Sequence changes in a nanobody against a HicA-family toxin

The target is a HicA-family addiction module toxin from unclassified Candidatus Rokubacteria.

Target sequence: MTPRVPALKPQKVIRTFQNAGYILDHIEGSHYFFTHLRNPAIHFSVPHHSGEMKRSTLAKILKRAKLTLEEFLRHDP

Starting nanobody, numbered sequentially along the chain: EVQLVESGGGLVQPGGSLRLSCAASGRINDRYVMAWFRQAPGQEREFVAGIALSRGVTLYADSVRGRFTNSRDNSKNTLYLQMNSLRAEDTAVYYCAATEDELGVISNSPSLYDYWGQGTLVTVSS

This is the structural model for those sequences.
Amino acid sequence: MTPRVPALKPQKVIRTFQNAGYILDHIEGSHYFFTHLRNPAIHFSVPHHSGEMKRSTLAKILKRAKLTLEEFLRHDP
Amino acid sequence: EVQLVESGGGLVQPGGSLRLSCAASGRINDRYVMAWFRQAPGQEREFVAGIALSRGVTLYADSVRGRFTNSRDNSKNTLYLQMNSLRAEDTAVYYCAATEDELGVISNSPSLYDYWGQGTLVTVSS
Repeated sequence: MTPRVPALKPQKVIRTFQNAGYILDHIEGSHYFFTHLRNPAIHFSVPHHSGEMKRSTLAKILKRAKLTLEEFLRHDP
Repeated sequence: EVQLVESGGGLVQPGGSLRLSCAASGRINDRYVMAWFRQAPGQEREFVAGIALSRGVTLYADSVRGRFTNSRDNSKNTLYLQMNSLRAEDTAVYYCAATEDELGVISNSPSLYDYWGQGTLVTVSS
């Protein structure tokens, strides 16, 4: 029933969040930390490691970003 | 090395418009992010608008969304900020900033930008 969360490379996830209007606050280690300029209470990080991000990891990030999978995928370049 | 020169600042009445320019010299390529920040007296530098050159993605601070528009002239390595419906609170020195970022990610943090112009003053008198 629920759309499946695809496995995506971290750099694509990061660029998709930018397309969706999230802005980079800082980088710490391999993690890109994002916020939203209109909702600064939103905070989440995206790990930038080699290989594809697990679907469960992407799902957790989307929940913290307050973004549905459908909304996220519409910004996929 | 990249050098940035802002121009177009001035005195304008509330509700008026200005267009700022940021001329970049040196090697600007599509891995660069460029942004406008502003600083009023006694305040920290505040993000205004940014553009990721590789894809043309733009982001705006909420306070300027709908009033300001980033654009670029690809042939001249120039970033423009069209500022409409200006308000007294837009009074500030406006800075152009740039950095090379492999992923082309726009940041609202001044510390992530390597290159800065000297600024251009915008005064909205009211």

All structures and binding effects here are computed, and only experiment could confirm them.

(1) L103→I/G104→Q alters CDR3 of the starting nanobody, where L103 touches target Q11, I14, Y32 and H48, and the G104 backbone hydrogen-bonds to target Q18. For this mutant, predicted binding deteriorates sharply. No reliable pose emerges. Branching at 103 or the loss of glycine's flexibility may distort the loop, and the starting design remains the current lead.

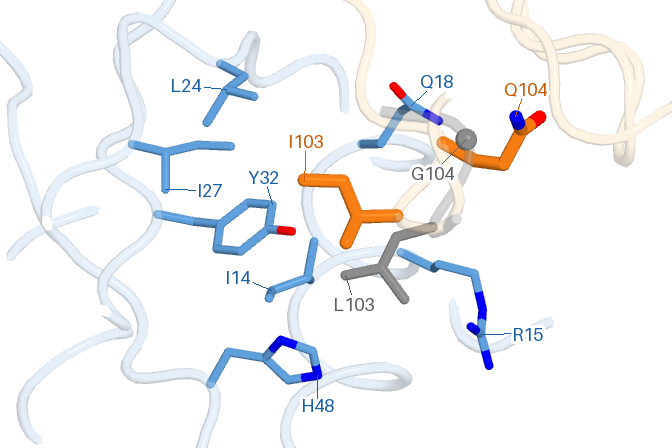
L103→I/G104→Q overlaid on the earlier pose, with old side chains gray, new ones orange and target residues, including I14, Q18 and Y32, blue. Only one of the repeated predictions is pictured each time, with dashes for its possible hydrogen bonds; the description keeps to bonds found in a majority of the models.

(2) V105→L enlarges a CDR3 residue that rests against target L24 and F34. Computed binding improves, and the mutant becomes the current lead. L105 keeps target L24 and trades F34 for I14, Q18 and Y32, suggesting that its longer side chain better fills the space between helix and strand. Target Q18 also exchanges contact with binder V57 for L59 and loses its hydrogen bond to G104.

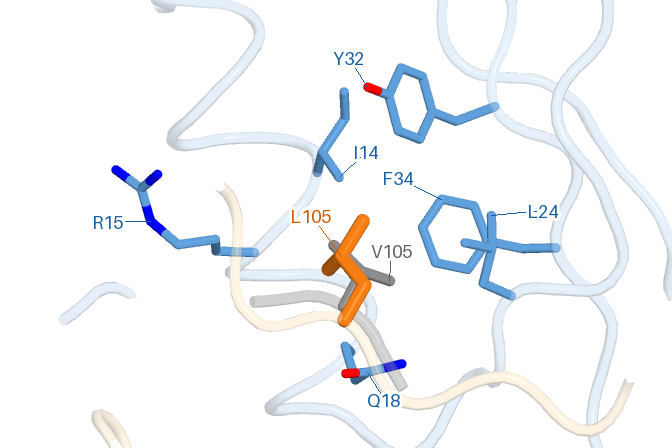
V105→L with target I14, Q18, L24, Y32 and F34.

(3) I106→T/L112→F changes two CDR3 residues. I106 touches target Q18 and I23 and makes backbone hydrogen bonds to Q18 and L24, while L112 lies against target L24. The model suggests far lower affinity than for the current lead. T106 keeps both hydrogen bonds but loses the packing, whereas F112 still meets target L24. Lost hydrophobic contact at 106 is a plausible cause, although neither change is tested alone.

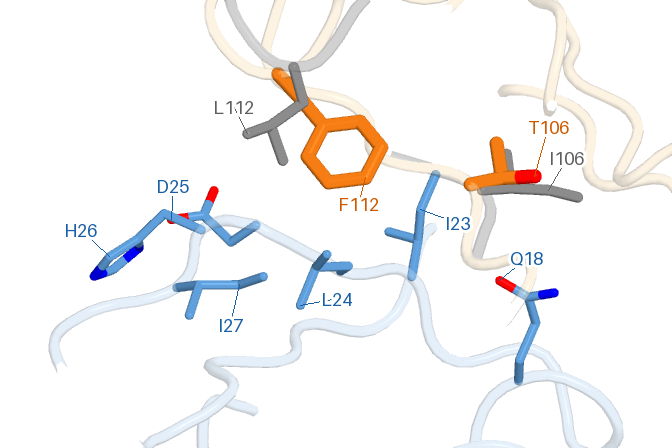
I106→T/L112→F with target Q18, I23 and L24.

(4) I106→L/N108→L replaces the same isoleucine along with CDR3 residue N108, which touches target I23 and pairs backbone to backbone with L24. For this pair, binding is expected to fall steeply. The complex cannot be modelled with confidence. Either new side chain might disturb the loop's alignment with the target strand.

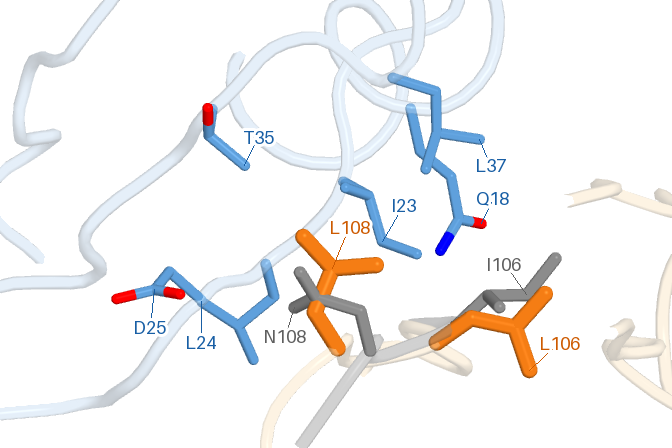
I106→L/N108→L with target Q18, I23, L24 and L37.

(5) R55→D/S111→R alters charge in two loops. In CDR2, R55 lies against target R15 and hydrogen-bonds to Q18 and N19, while S111 in CDR3 has no stable contact. The predicted consequence is better binding, and both changes join V105→L in the current lead. D55 only grazes target R15, as R111 does target H26. Target Q18 regains its contacts with binder V57 and G104 and loses that with L59. Relief of repulsion between binder R55 and target R15 may outweigh the lost hydrogen bonds, but R111 could also contribute.

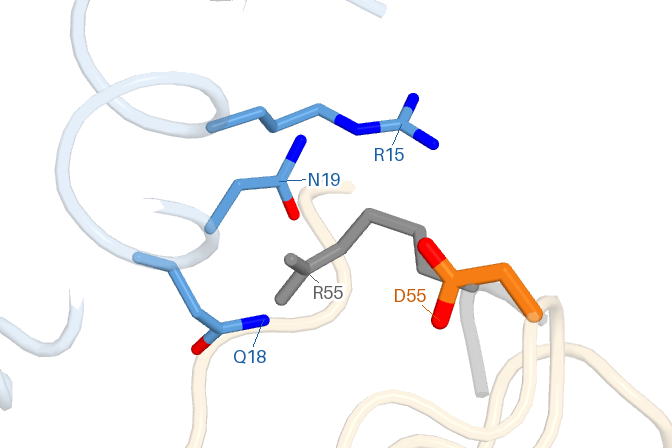
R55→D with target R15, Q18 and N19.

(6) E102→S removes a CDR3 charge that has no lasting contact with the target. The model leaves affinity about where it was, and the change is not kept. Serine also finds no partner, which probably explains the indifference.

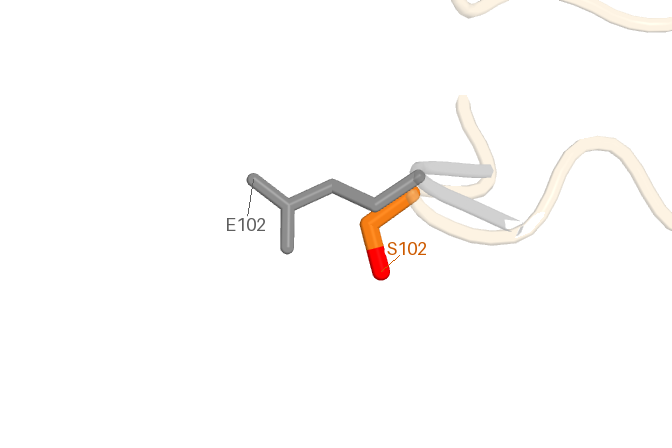
E102→S, with no target residue near enough to draw.

(7) L103→P/L105→F replaces two CDR3 leucines, the first touching target Q11 and Y32, the second target I14, L24 and Y32. For this mutant, predicted binding is much weaker. No dependable pose is found. Proline may constrain the backbone unfavorably, or phenylalanine may be too bulky for the space that leucine fills.

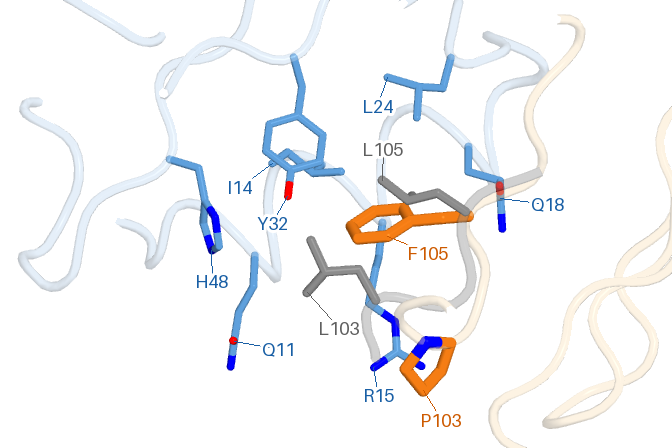
L103→P/L105→F overlaid on the earlier pose, with target Q11, I14, L24 and Y32.

(8) G104→S/N108→H alters two residues whose backbones hydrogen-bond to target Q18 and L24, respectively, with N108 also touching target I23. Computed binding worsens greatly. The nanobody's placement is uncertain, so new contacts cannot be assigned. A side chain at 104 or a ring at 108 could hinder the close approach that backbone bonding requires.

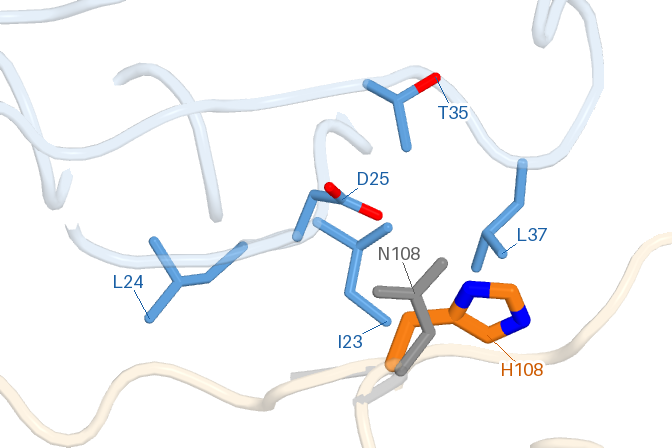
N108→H overlaid on the earlier pose, with target I23, L24 and L37.

(9) D30→S neutralizes a CDR1 residue with no persistent target contact. Modelled affinity stays roughly level, and the current lead is retained. S30 likewise sits outside the interface, so this charge appears to matter little.

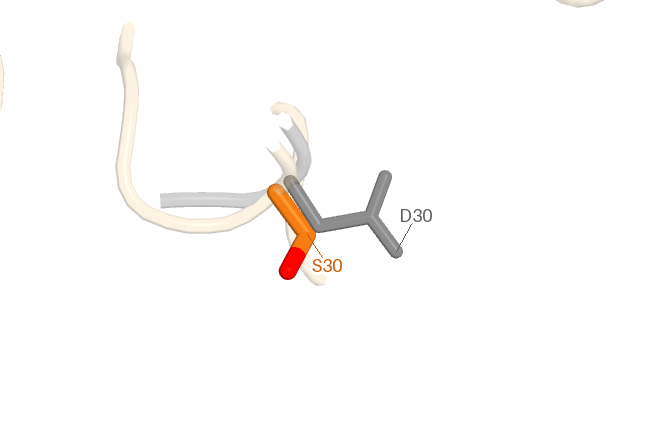
D30→S, with no target residue within drawing range.

(10) L59→Y/L112→I replaces a CDR2 leucine lying against target G21 and I23, and the CDR3 leucine at 112, which touches target L24. For this combination, binding is predicted to deteriorate severely. Yet Y59 hydrogen-bonds to the target backbone at Q18, G21 and Y22 and also touches I23 and L37. Binder N108 gains target L37, while V57 loses target Q18 and I112 loses its hold on target L24. These losses may outweigh the tyrosine's additions, but the contacts do not clearly explain so large a decline.

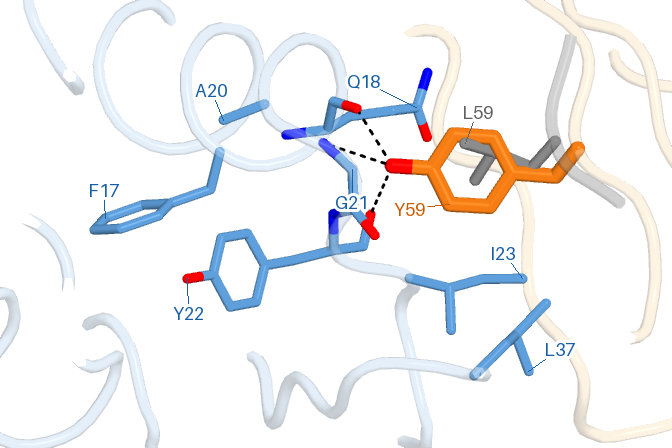
L59→Y with target Q18, G21, Y22, I23 and L37.

(11) N108→K changes only the asparagine that touches target I23 and bonds to the backbone of L24. Expected binding worsens greatly. No trustworthy pose results, showing that a change here alone can upset the modelled interface. A long, charged side chain probably fits poorly beside target I23. A need for a compact residue would also fit the leucine and histidine mutants.

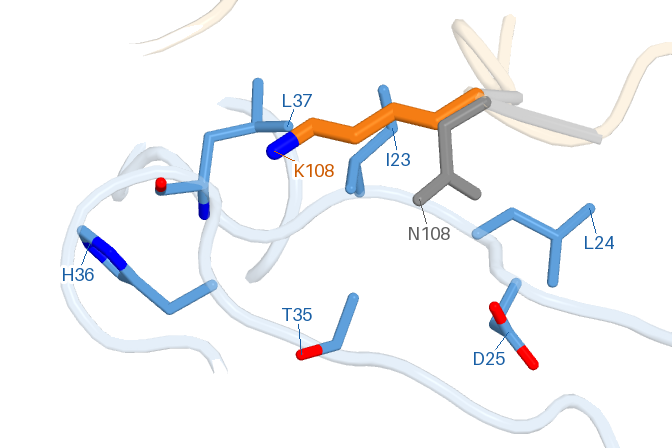
N108→K overlaid on the earlier pose, with target I23, L24, D25 and L37.

(12) T99→V swaps a hydroxyl for a methyl group at a CDR3 position without sustained target contact. The model suggests essentially unchanged affinity, and the current lead keeps threonine. V99 also stays off the target. A hydrogen bond appears between the binder's L103 backbone and target R15, without evident benefit.

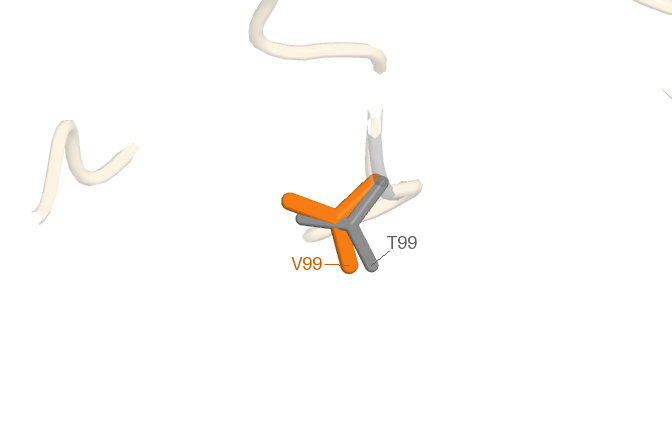
T99→V, with no target residue close enough to show.

(13) L59→I/S109→D changes the leucine against target G21 and I23, and a CDR3 serine that brushes target L24 and D25. For this mutant, computed binding drops sharply. I59 retains only target I23, and D109 grazes target D25. Poorer packing or the proximity of two negative charges could be responsible. New hydrogen bonds to target R15, from binder S54 and the L103 backbone, apparently do not compensate.

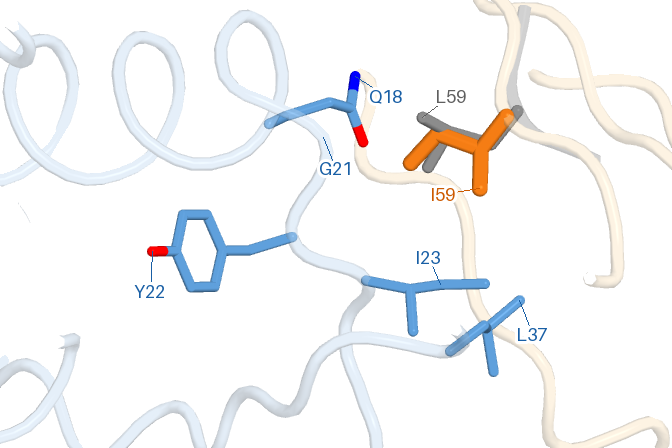
L59→I with target G21, Y22 and I23.

(14) L59→D/L105→M again replaces the leucine on target G21 and I23, together with the one touching target I14, L24 and Y32. The predicted consequence is far weaker binding. The pose is too uncertain to interpret. Aspartate would put a charge against a nonpolar patch, and flexible methionine may fit less snugly than leucine, but their effects cannot be separated.

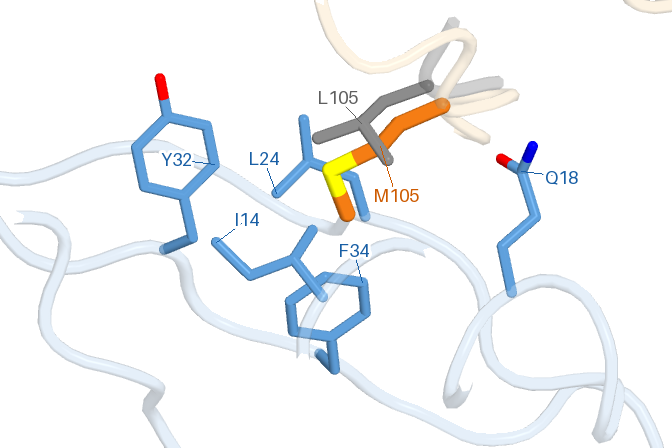
L105→M overlaid on the earlier pose, with target I14, L24 and Y32.

(15) I106→W/N108→W places large aromatic groups at two positions that touch target I23 and bond to the backbone of L24. The model puts affinity far below that of the current lead. It finds no convincing arrangement, possibly because the rings crowd the target strand and prevent backbone pairing.

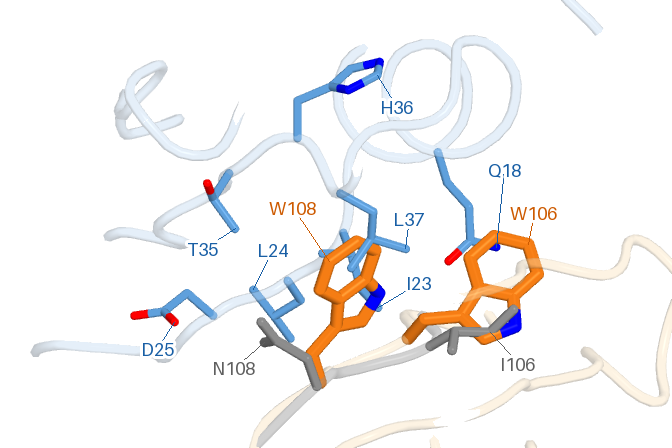
I106→W/N108→W overlaid on the earlier pose, with target Q18, I23, L24 and L37.

(16) E100→R reverses a CDR3 charge that has no regular target partner. For this mutant, predicted binding persists about unchanged, and the change is not adopted. Arginine makes no stable contact either, so the position is probably too remote for its charge to count.

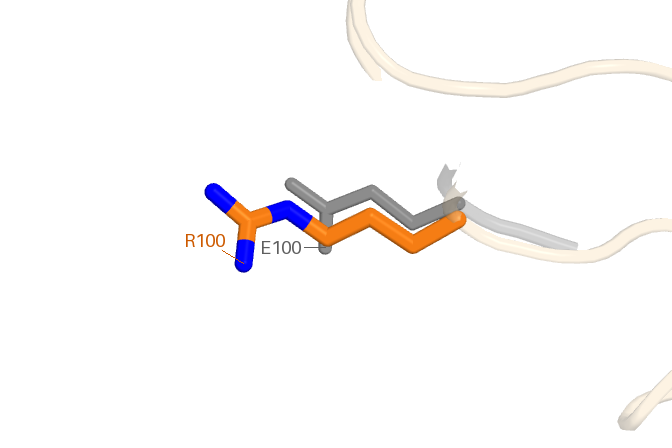
E100→R, with no target residue near enough to appear.

The best design overall is V105→L/R55→D/S111→R, which has a confidently modelled interface and is predicted to bind better than the starting nanobody.

Final sequence: EVQLVESGGGLVQPGGSLRLSCAASGRINDRYVMAWFRQAPGQEREFVAGIALSDGVTLYADSVRGRFTNSRDNSKNTLYLQMNSLRAEDTAVYYCAATEDELGLISNSPRLYDYWGQGTLVTVSS

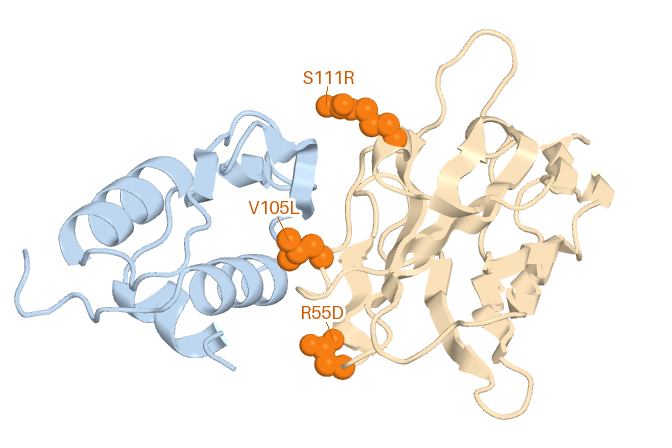
The final complex, with the target pale blue, the binder pale orange and the side chains of V105→L/R55→D/S111→R as orange spheres.

The predictions favor a binder whose CDR3 runs along the target strand at I23 and L24. Binder I106, S107 and N108 hydrogen-bond to the backbone of target L24, while the G104 and I106 backbones engage target Q18. Nonpolar side chains surround these bonds: L103 against target Q11 and Y32, L105 against target I14, L24 and Y32, and L112 against target L24. Binder L59 and framework F47 cover target I23, and framework D62 and R65 meet target R38.

Single changes support leucine over valine at binder position 105 and asparagine over lysine at 108. Paired changes suggest, less directly, keeping glycine at 104, isoleucine at 106 and leucine at 59, 103 and 112, and combining aspartate at 55, near target R15, with arginine at 111. The same pairs argue against bulky rings along the paired strand, proline at 103, polar replacements for the aliphatic contacts and an acidic residue beside target D25. The changes tried at binder positions 30, 99, 100 and 102, all outside the interface, offer no predicted gain.